# Reshaping a nanobody against a MazG domain

A loop glycine, with no side chain to shield its backbone, sits among the helices of this binding site. The target is a MazG nucleotide pyrophosphohydrolase domain-containing protein from Eubacteriales, and the binder is a nanobody. All structures and binding effects here are computed, and only experiments could confirm them.

Target sequence: MEIRELVQKAHTNAREKGFWQDYDRALDLQNENNAIATRLMLIVSELSEALEALRKDDLDNFQEELADTAIRLADLSGGLGIDLEIEIIKKMEKNQNRPYKHGKQF

Starting nanobody: QVQLQESGGGLVQPGGSLRLSCAASGSISSFNAVGWYRQPPGKQREWVATILSYGMLLYADSVKGRFAISRDNAKNTVYLQMNDLKPEDTAVYYCNARLIGSSSWGQGTQVTVSS

This is the structural model for those sequences.
Amino acid sequence: MEIRELVQKAHTNAREKGFWQDYDRALDLQNENNAIATRLMLIVSELSEALEALRKDDLDNFQEELADTAIRLADLSGGLGIDLEIEIIKKMEKNQNRPYKHGKQF
Amino acid sequence: QVQLQESGGGLVQPGGSLRLSCAASGSISSFNAVGWYRQPPGKQREWVATILSYGMLLYADSVKGRFAISRDNAKNTVYLQMNDLKPEDTAVYYCNARLIGSSSWGQGTQVTVSS
């Protein structure tokens, strides 16, 4: 599955299930940043659940939470009209050209 | 802010076709997404179709296979070709052009599907 296909499928499913109605109403009020911020925090929530699964040695749930994280990120990218695939390609090329650690421990 | 103007609405019989246009006062290609929304009588505005900046097309299930969104960057215009129209497609149709964190609405164009 290509990243663009993931974005299309994730976002289409999210719209079909009604998960973007708050964003669409916020467009009407020109106040969509709160809906974007909520989705950023829901992505963080999935990562927190993955951390908790690791702490409990629940490897099946850990893998599921990583998949949930990827789906939420793809959905958000689709809703905002971001070409996530090209952004990833550009960033990976930039990372390959970086000096060793570029002055940072991690 | 870009100004958006919809046109092409009208009265049509069931099974008929209409093509809506959304003309922008500036570059339509600079937006992350341009979409069509509709407000049926007595209901909330609902999403219909979107064209993303990189050309991906998204459709609501209720219009998939019947409606086609397209873009002409040279004319700064987005189109919605509506085929096999049904009475439930009756609504005011709005165009929305989006950047991350902001958007602009058109004034709307009435589509009425009635025998």
């Amino acid at each position: 599955m290509e990243i663009r296909e993931l974005v299309q499928k994730a976002h289409t499913n999210a719209r079909e299930k009604g998960f973007w109605q708050d964003y669409d109403r916020a467009l009407d009020l020109q106040n969509e940043n709160n809906a974007i911020a909520t989705r950023l925090m829901l992505i963080v929530s999935e990562l927190s659940e993955a951390l908790e699964a690791l702490r409990k040695d629940d490897l099946d749930n850990f893998q599921e939470e990583l998949a949930d994280t990827a789906i939420r990120l793809a959905d958000l990218s689709g809703g905002l009209g971001i070409d996530l695939e090209i952004e990833i390609i550009k960033k990976m090329e930039k990372n390959q050209n970086r000096p060793y650690k570029h002055g940072k421990q991690f | 802010q870009v100004q958006l103007q919809e046109s092409g609405g009208g009265l049509v019989q069931p099974g008929g076709s209409l093509r809506l246009s959304c003309a922008a006062s500036g570059s339509i290609s600079s937006f992350n997404a341009v979409g069509w929304y509709r407000q049926p009588p007595g209901k909330q505005r609902e999403w219909v179709a979107t064209i993303l900046s990189y050309g991906m097309l998204l459709y609501a299930d209720s219009v998939k296979g019947r409606f086609a969104i397209s873009r002409d960057n040279a004319k700064n215009t987005v189109y919605l070709q509506m085929n096999d129209l049904k009475p439930e497609d009756t609504a005011v149709y709005y165009c929305n052009a989006r950047l991350i964190g902001s958007s602009s609405w058109g004034q709307g164009t009435q589509v009425t599907v009635s025998s």

Numbering runs sequentially along each chain rather than following an antibody scheme. Each round changes the incumbent, the best nanobody so far.

## Round 1: tyrosine 54 to lysine

Changing tyrosine 54 to lysine in CDR2 ranks far lower. The tyrosine rests on the target's Ile82 and Asp83, whereas the lysine variant has no reliable pose. A charged side chain may suit the greasy isoleucine poorly, even with an aspartate next door.

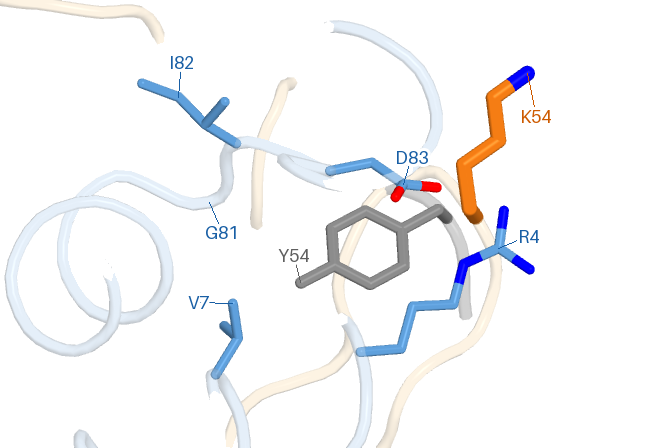
Tyrosine 54 to lysine near the target's Ile82 and Asp83, with the old side chain gray, the new one orange and target residues blue. Only one of the repeated predictions is pictured each time, with dashes for its possible hydrogen bonds; the description keeps to bonds found in a majority of the models.

## Round 2: tyrosine 54 to proline, leucine 58 to methionine

With tyrosine 54 changed to proline and leucine 58 to methionine, both in CDR2, predicted binding is about level, so the incumbent stays. Pro54 keeps the target's Asp83 but loses Ile82, while Met58 extends from Gln8 to His11 and Gly78. The loss and gain may cancel.

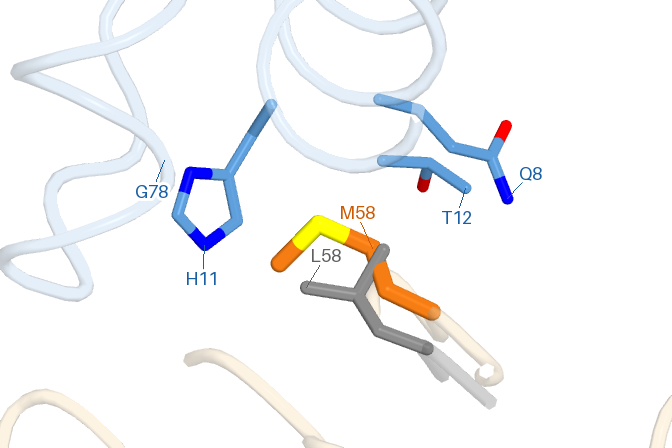
Leucine 58 to methionine beside the target's Gln8, His11 and Gly78.

## Round 3: alanine 33 to glutamate, leucine 58 to tyrosine

Alanine 33 to glutamate in CDR1, paired with leucine 58 to tyrosine, is predicted to bind worse. Ala33 has no steady contact and Leu58 lies against the target's Gln8. The variant's placement is uncertain, so contacts cannot assign the blame.

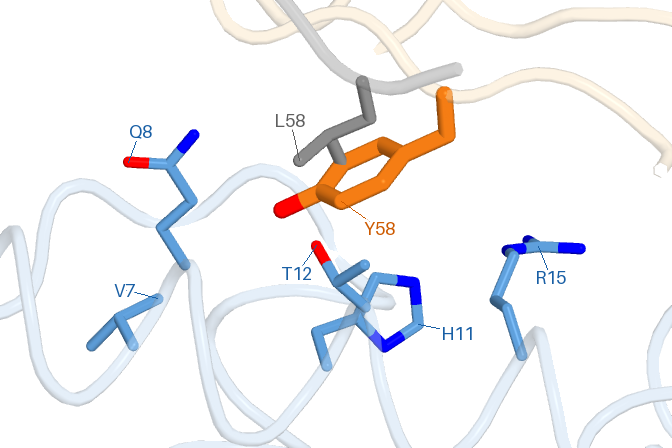
Leucine 58 to tyrosine near the target's Gln8, His11 and Thr12.

## Round 4: asparagine 32 to aspartate, serine 53 to glutamate

The pair asparagine 32 to aspartate (CDR1) and serine 53 to glutamate (CDR2) ranks lower. Asn32 leans on the target's Gly81 and Ser53 hydrogen-bonds to its backbone, but the variant finds no convincing pose. Carboxylates cannot donate hydrogen bonds and may sit badly near backbone carbonyls.

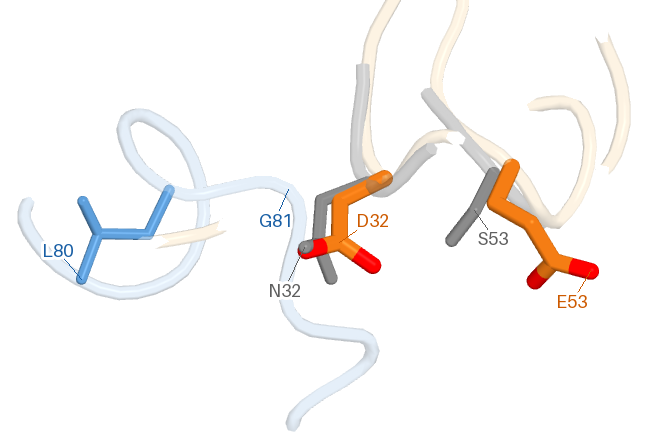
Asparagine 32 to aspartate and serine 53 to glutamate by the target's Leu80 and Gly81.

## Round 5: serine 102 to threonine

Serine 102 to threonine, in CDR3, leaves the ranking essentially unchanged and is not kept. A backbone hydrogen bond to the target's Glu32 fades to a glancing contact, suggesting that this bond contributes little.

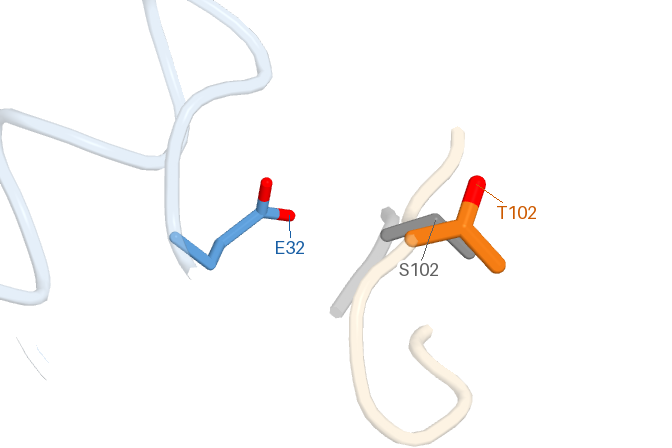
Serine 102 to threonine beside the target's Glu32.

## Round 6: leucine 57 to threonine, arginine 98 to glutamine

Changing leucine 57 to threonine in CDR2 and arginine 98 to glutamine in CDR3 gives far better predicted binding, and both carry forward.

Arg98 lies on the target's Tyr23 and Leu27, but its positive charge is close to the target's Arg15. Neutral Gln98 keeps the Leu27 contact and hydrogen-bonds to Tyr23. Position 57 loses its backbone bond to the target's Gln8, while the binder's Leu58 gains contact with Thr12. Relief of charge repulsion is a plausible explanation, though neither change is tested alone.

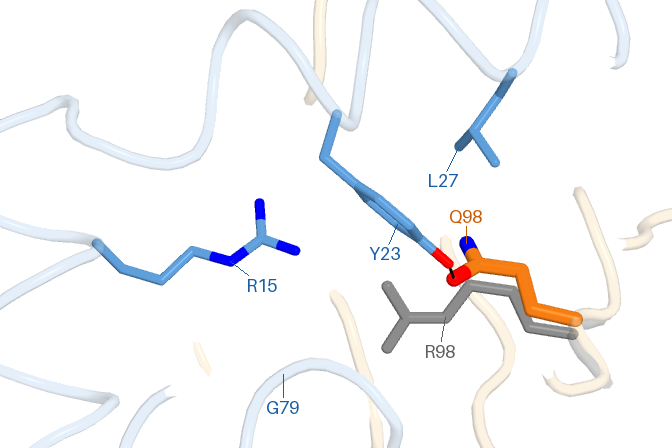
Arginine 98 to glutamine among the target's Arg15, Tyr23 and Leu27.

## Round 7: tyrosine 54 to aspartate, glycine 101 to leucine

Tyrosine 54 to aspartate, with glycine 101 to leucine in CDR3, ranks far lower. In the incumbent, Tyr54 covers the target's Gly81 and Ile82, and Gly101 grazes Glu32, Asn33 and Ile36. The variant cannot be placed confidently; an acid near the target's Asp83 could be partly responsible.

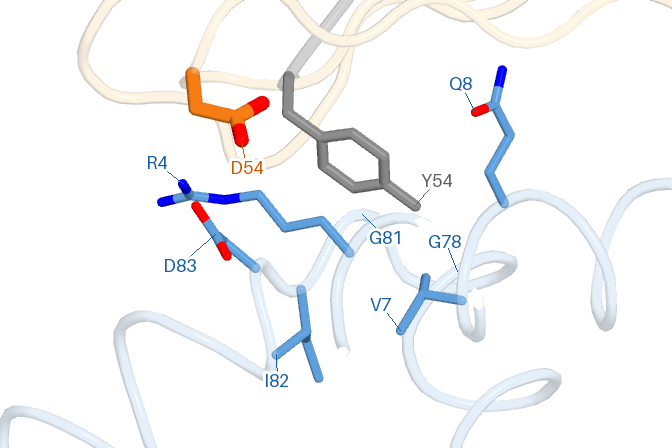
Tyrosine 54 to aspartate near the target's Gly81, Ile82 and Asp83.

## Round 8: serine 53 to arginine

Serine 53 to arginine ranks about the same, and serine stays. Arginine merely brushes the target's Gly81, giving up the hydrogen bond to its backbone, so that bond appears dispensable.

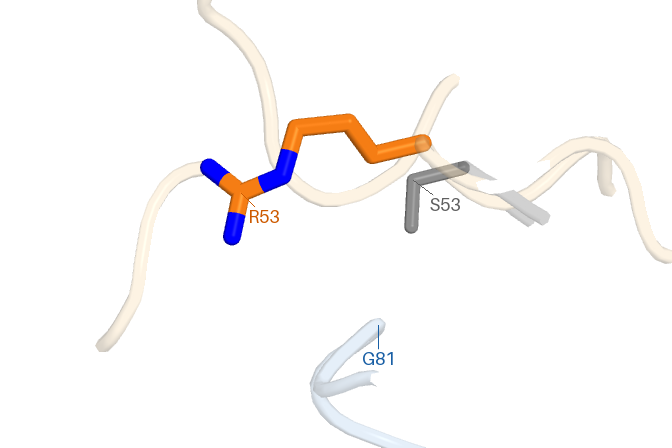
Serine 53 to arginine next to the target's Gly81.

## Round 9: isoleucine 100 to glutamate

Changing isoleucine 100 to glutamate in CDR3 is predicted to bind far worse. Ile100 nestles against the target's Leu80 and Ile82, and with glutamate no dependable pose emerges. Pressing a charge onto this hydrophobic patch probably strips away its water without compensation.

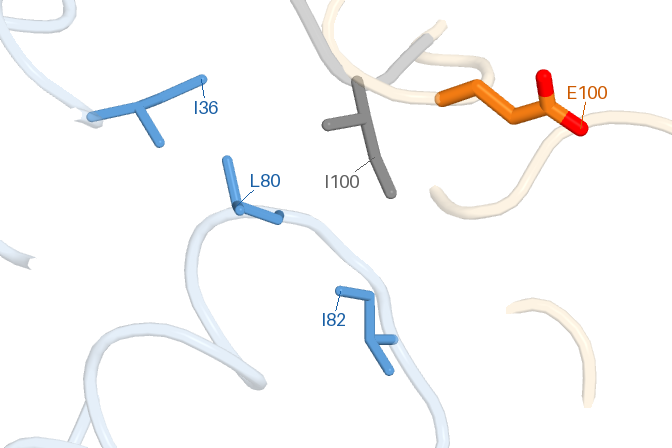
Isoleucine 100 to glutamate by the target's Leu80 and Ile82.

## Round 10: leucine 58 to glutamate, serine 103 to glycine

Leucine 58 to glutamate, together with serine 103 to glycine in CDR3, ranks far lower. Leu58 contacts the target's Thr12 and Arg15, and Ser103 hydrogen-bonds to Gln30 and Glu32. The variant has no trustworthy pose, and either the lost nonpolar surface or the lost hydroxyl could matter.

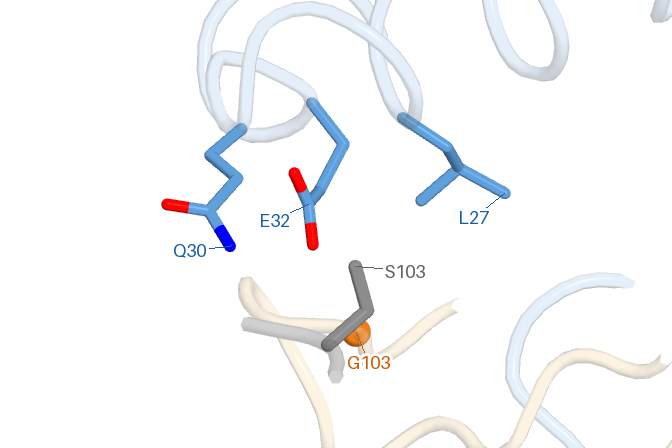
Serine 103 to glycine near the target's Gln30 and Glu32.

## Round 11: glycine 101 to leucine

Alone, glycine 101 to leucine is predicted to bind worse. Leucine only skims the target's Glu32, Asn33 and Ile36, as glycine does. Elsewhere contacts shift, with the binder's Tyr54 leaving Gly81 and Ile82 for Arg4, so the added bulk may unsettle the fit. The steeper fall in round 7 suggests that Asp54 adds its own penalty.

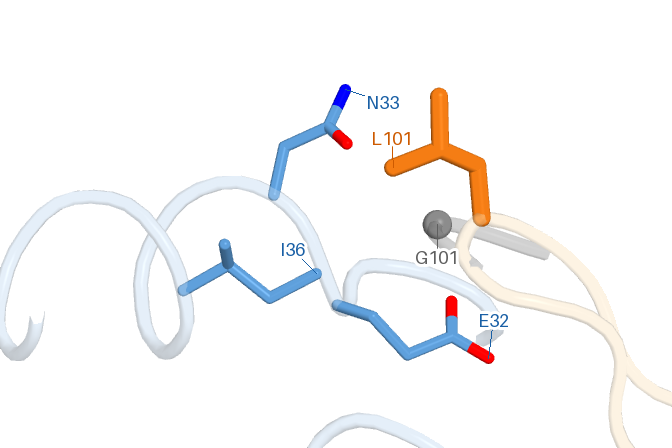
Glycine 101 to leucine facing the target's Glu32, Asn33 and Ile36.

## Round 12: asparagine 32 to glutamine, serine 103 to glycine

Combining asparagine 32 to glutamine with serine 103 to glycine ranks lower. Gln32 still meets the target's Gly81, but Gly103 loses the hydrogen bonds to Gln30 and Glu32. That loss is the likelier cause, although the change is not isolated and other contacts also move.

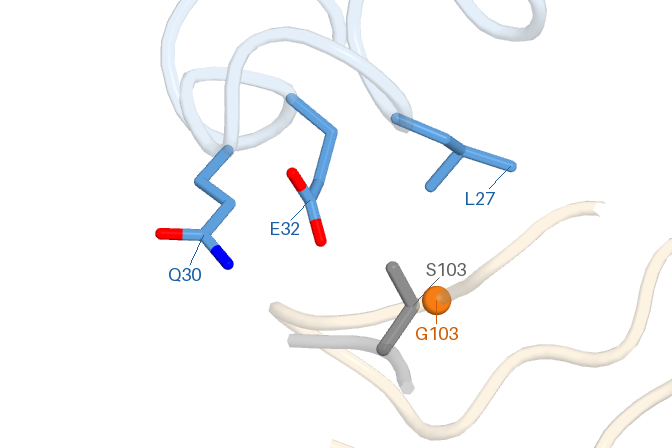
Serine 103 to glycine beside the target's Leu27, Gln30 and Glu32.

## Round 13: alanine 33 to glutamine, leucine 52 to alanine

With alanine 33 changed to glutamine and leucine 52 to alanine in CDR2, the design ranks far higher and becomes the incumbent.

Where Ala33 has no steady partner, Gln33 hydrogen-bonds to the backbone of the target's Gly79 and Gly81 and lies against Leu80. Its amide can donate hydrogen bonds, unlike round 3's glutamate. Leu52 only grazes the target's His11, Gly78 and Gly81, so shrinking it sacrifices little and may make room. The binder's Ser53 loses its bond to Gly81. Credit belongs to the pair.

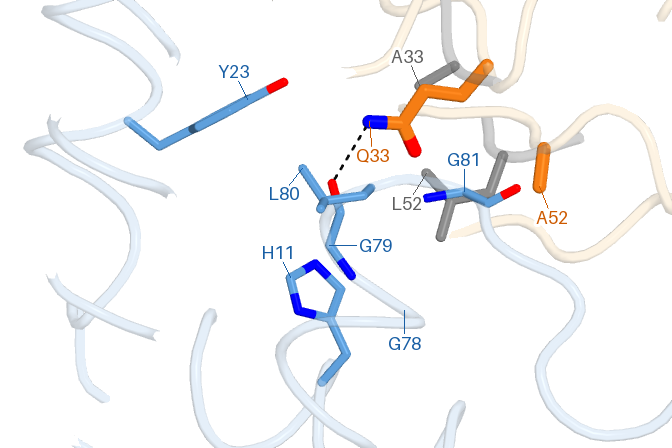
Alanine 33 to glutamine and leucine 52 to alanine around the target's Gly79, Leu80 and Gly81.

## Round 14: leucine 58 to phenylalanine

Leucine 58 to phenylalanine is predicted to bind better and is kept. Leucine touches the target's His11 and Thr12, while the ring spans Gln8, His11 and Gly78, probably filling that space more fully. Round 3's similar tyrosine comes with a hydroxyl and with Glu33, so it is no clean test of a ring.

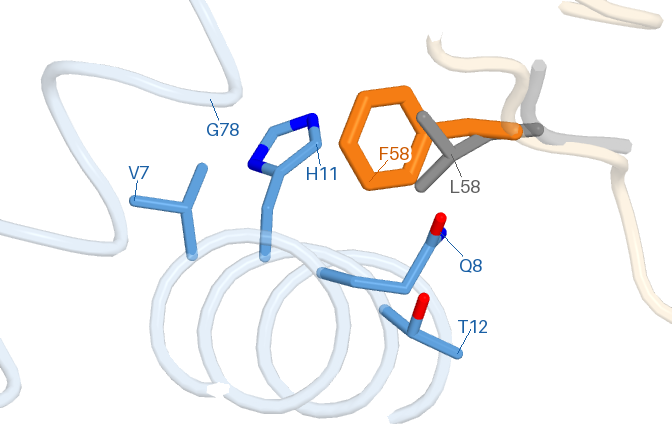
Leucine 58 to phenylalanine among the target's Gln8, His11 and Gly78.

## Round 15: asparagine 32 to threonine, methionine 56 to tyrosine

Asparagine 32 to threonine, with methionine 56 to tyrosine in CDR2, ranks lower. Thr32 adds a hydrogen bond to the target's Leu80 backbone, while Tyr56 keeps Arg4 and Gln8 but loses Val7. Flexible methionine may follow this helix better, though either change could be responsible.

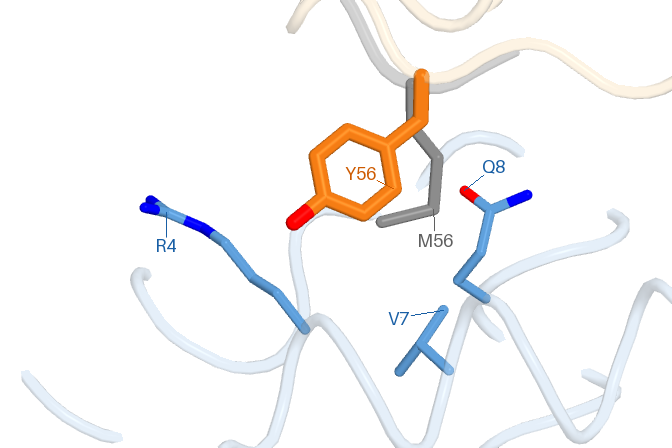
Methionine 56 to tyrosine along the target's Arg4, Val7 and Gln8.

## Round 16: tyrosine 54 to arginine, phenylalanine 58 to leucine

Changing tyrosine 54 to arginine and phenylalanine 58 to leucine gives far worse predicted binding. Arg54 forms a salt bridge with the target's Glu87, but approaches the like-charged Lys90 and abandons Gly81 and Ile82, including tyrosine's hydrogen bond to the Ile82 backbone. Leu58 loses the target's His11, and the binder's Gln33 loses its bond to Gly81. The salt bridge apparently cannot repay these losses.

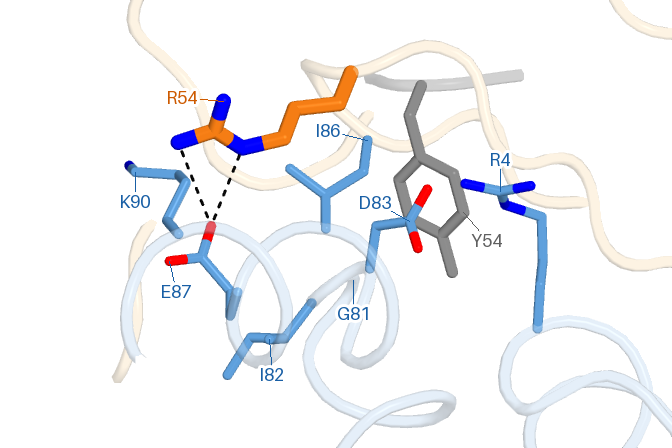
Tyrosine 54 to arginine near the target's Ile82, Asp83, Glu87 and Lys90.

## The resulting nanobody

The best design comes from round 14 and carries Gln33, Ala52, Thr57, Phe58 and Gln98. It ranks far higher than the start, with a confidently predicted interface.

Final sequence: QVQLQESGGGLVQPGGSLRLSCAASGSISSFNQVGWYRQPPGKQREWVATIASYGMTFYADSVKGRFAISRDNAKNTVYLQMNDLKPEDTAVYYCNAQLIGSSSWGQGTQVTVSS

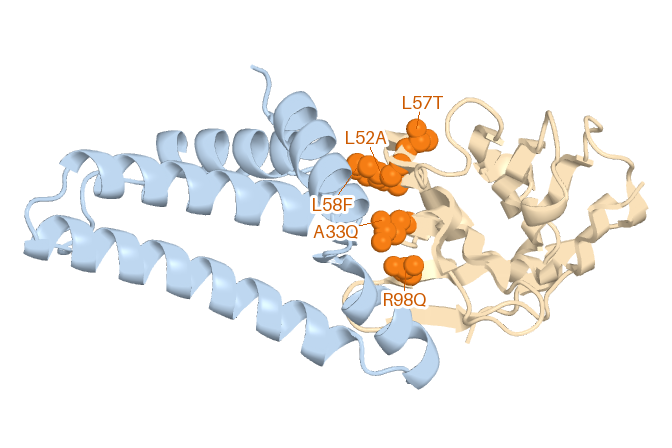
The final complex, with the target pale blue, the binder pale orange and side chains that differ from the start as orange spheres.

## What this target wants

At the target's Gly79 to Asp83 stretch, the predictions favor neutral partners: a hydrogen-bonding glutamine at binder position 33, paired with a small residue at 52, and Tyr54 and Ile100 covering Ile82. Along the target's first helix, they favor Phe58 against Gln8 and His11, with Met56 retained beside Val7.

Near the target's Arg15 and Tyr23, the models prefer neutral Gln98, introduced alongside Thr57. They also support keeping Gly101 small and Ser103 bonded to the target's Gln30 and Glu32. The binder's framework completes the modelled interface, with Tyr37 and Trp105 on the target's Leu27, Trp47 on Arg15, and salt bridges from Arg45 to Asp28 and Lys64 to Glu16.

The predictions argue against charge at binder position 54, an acid at 100 and bulk at 101. Every variant introducing an acidic residue ranks lower, though most also carry another change.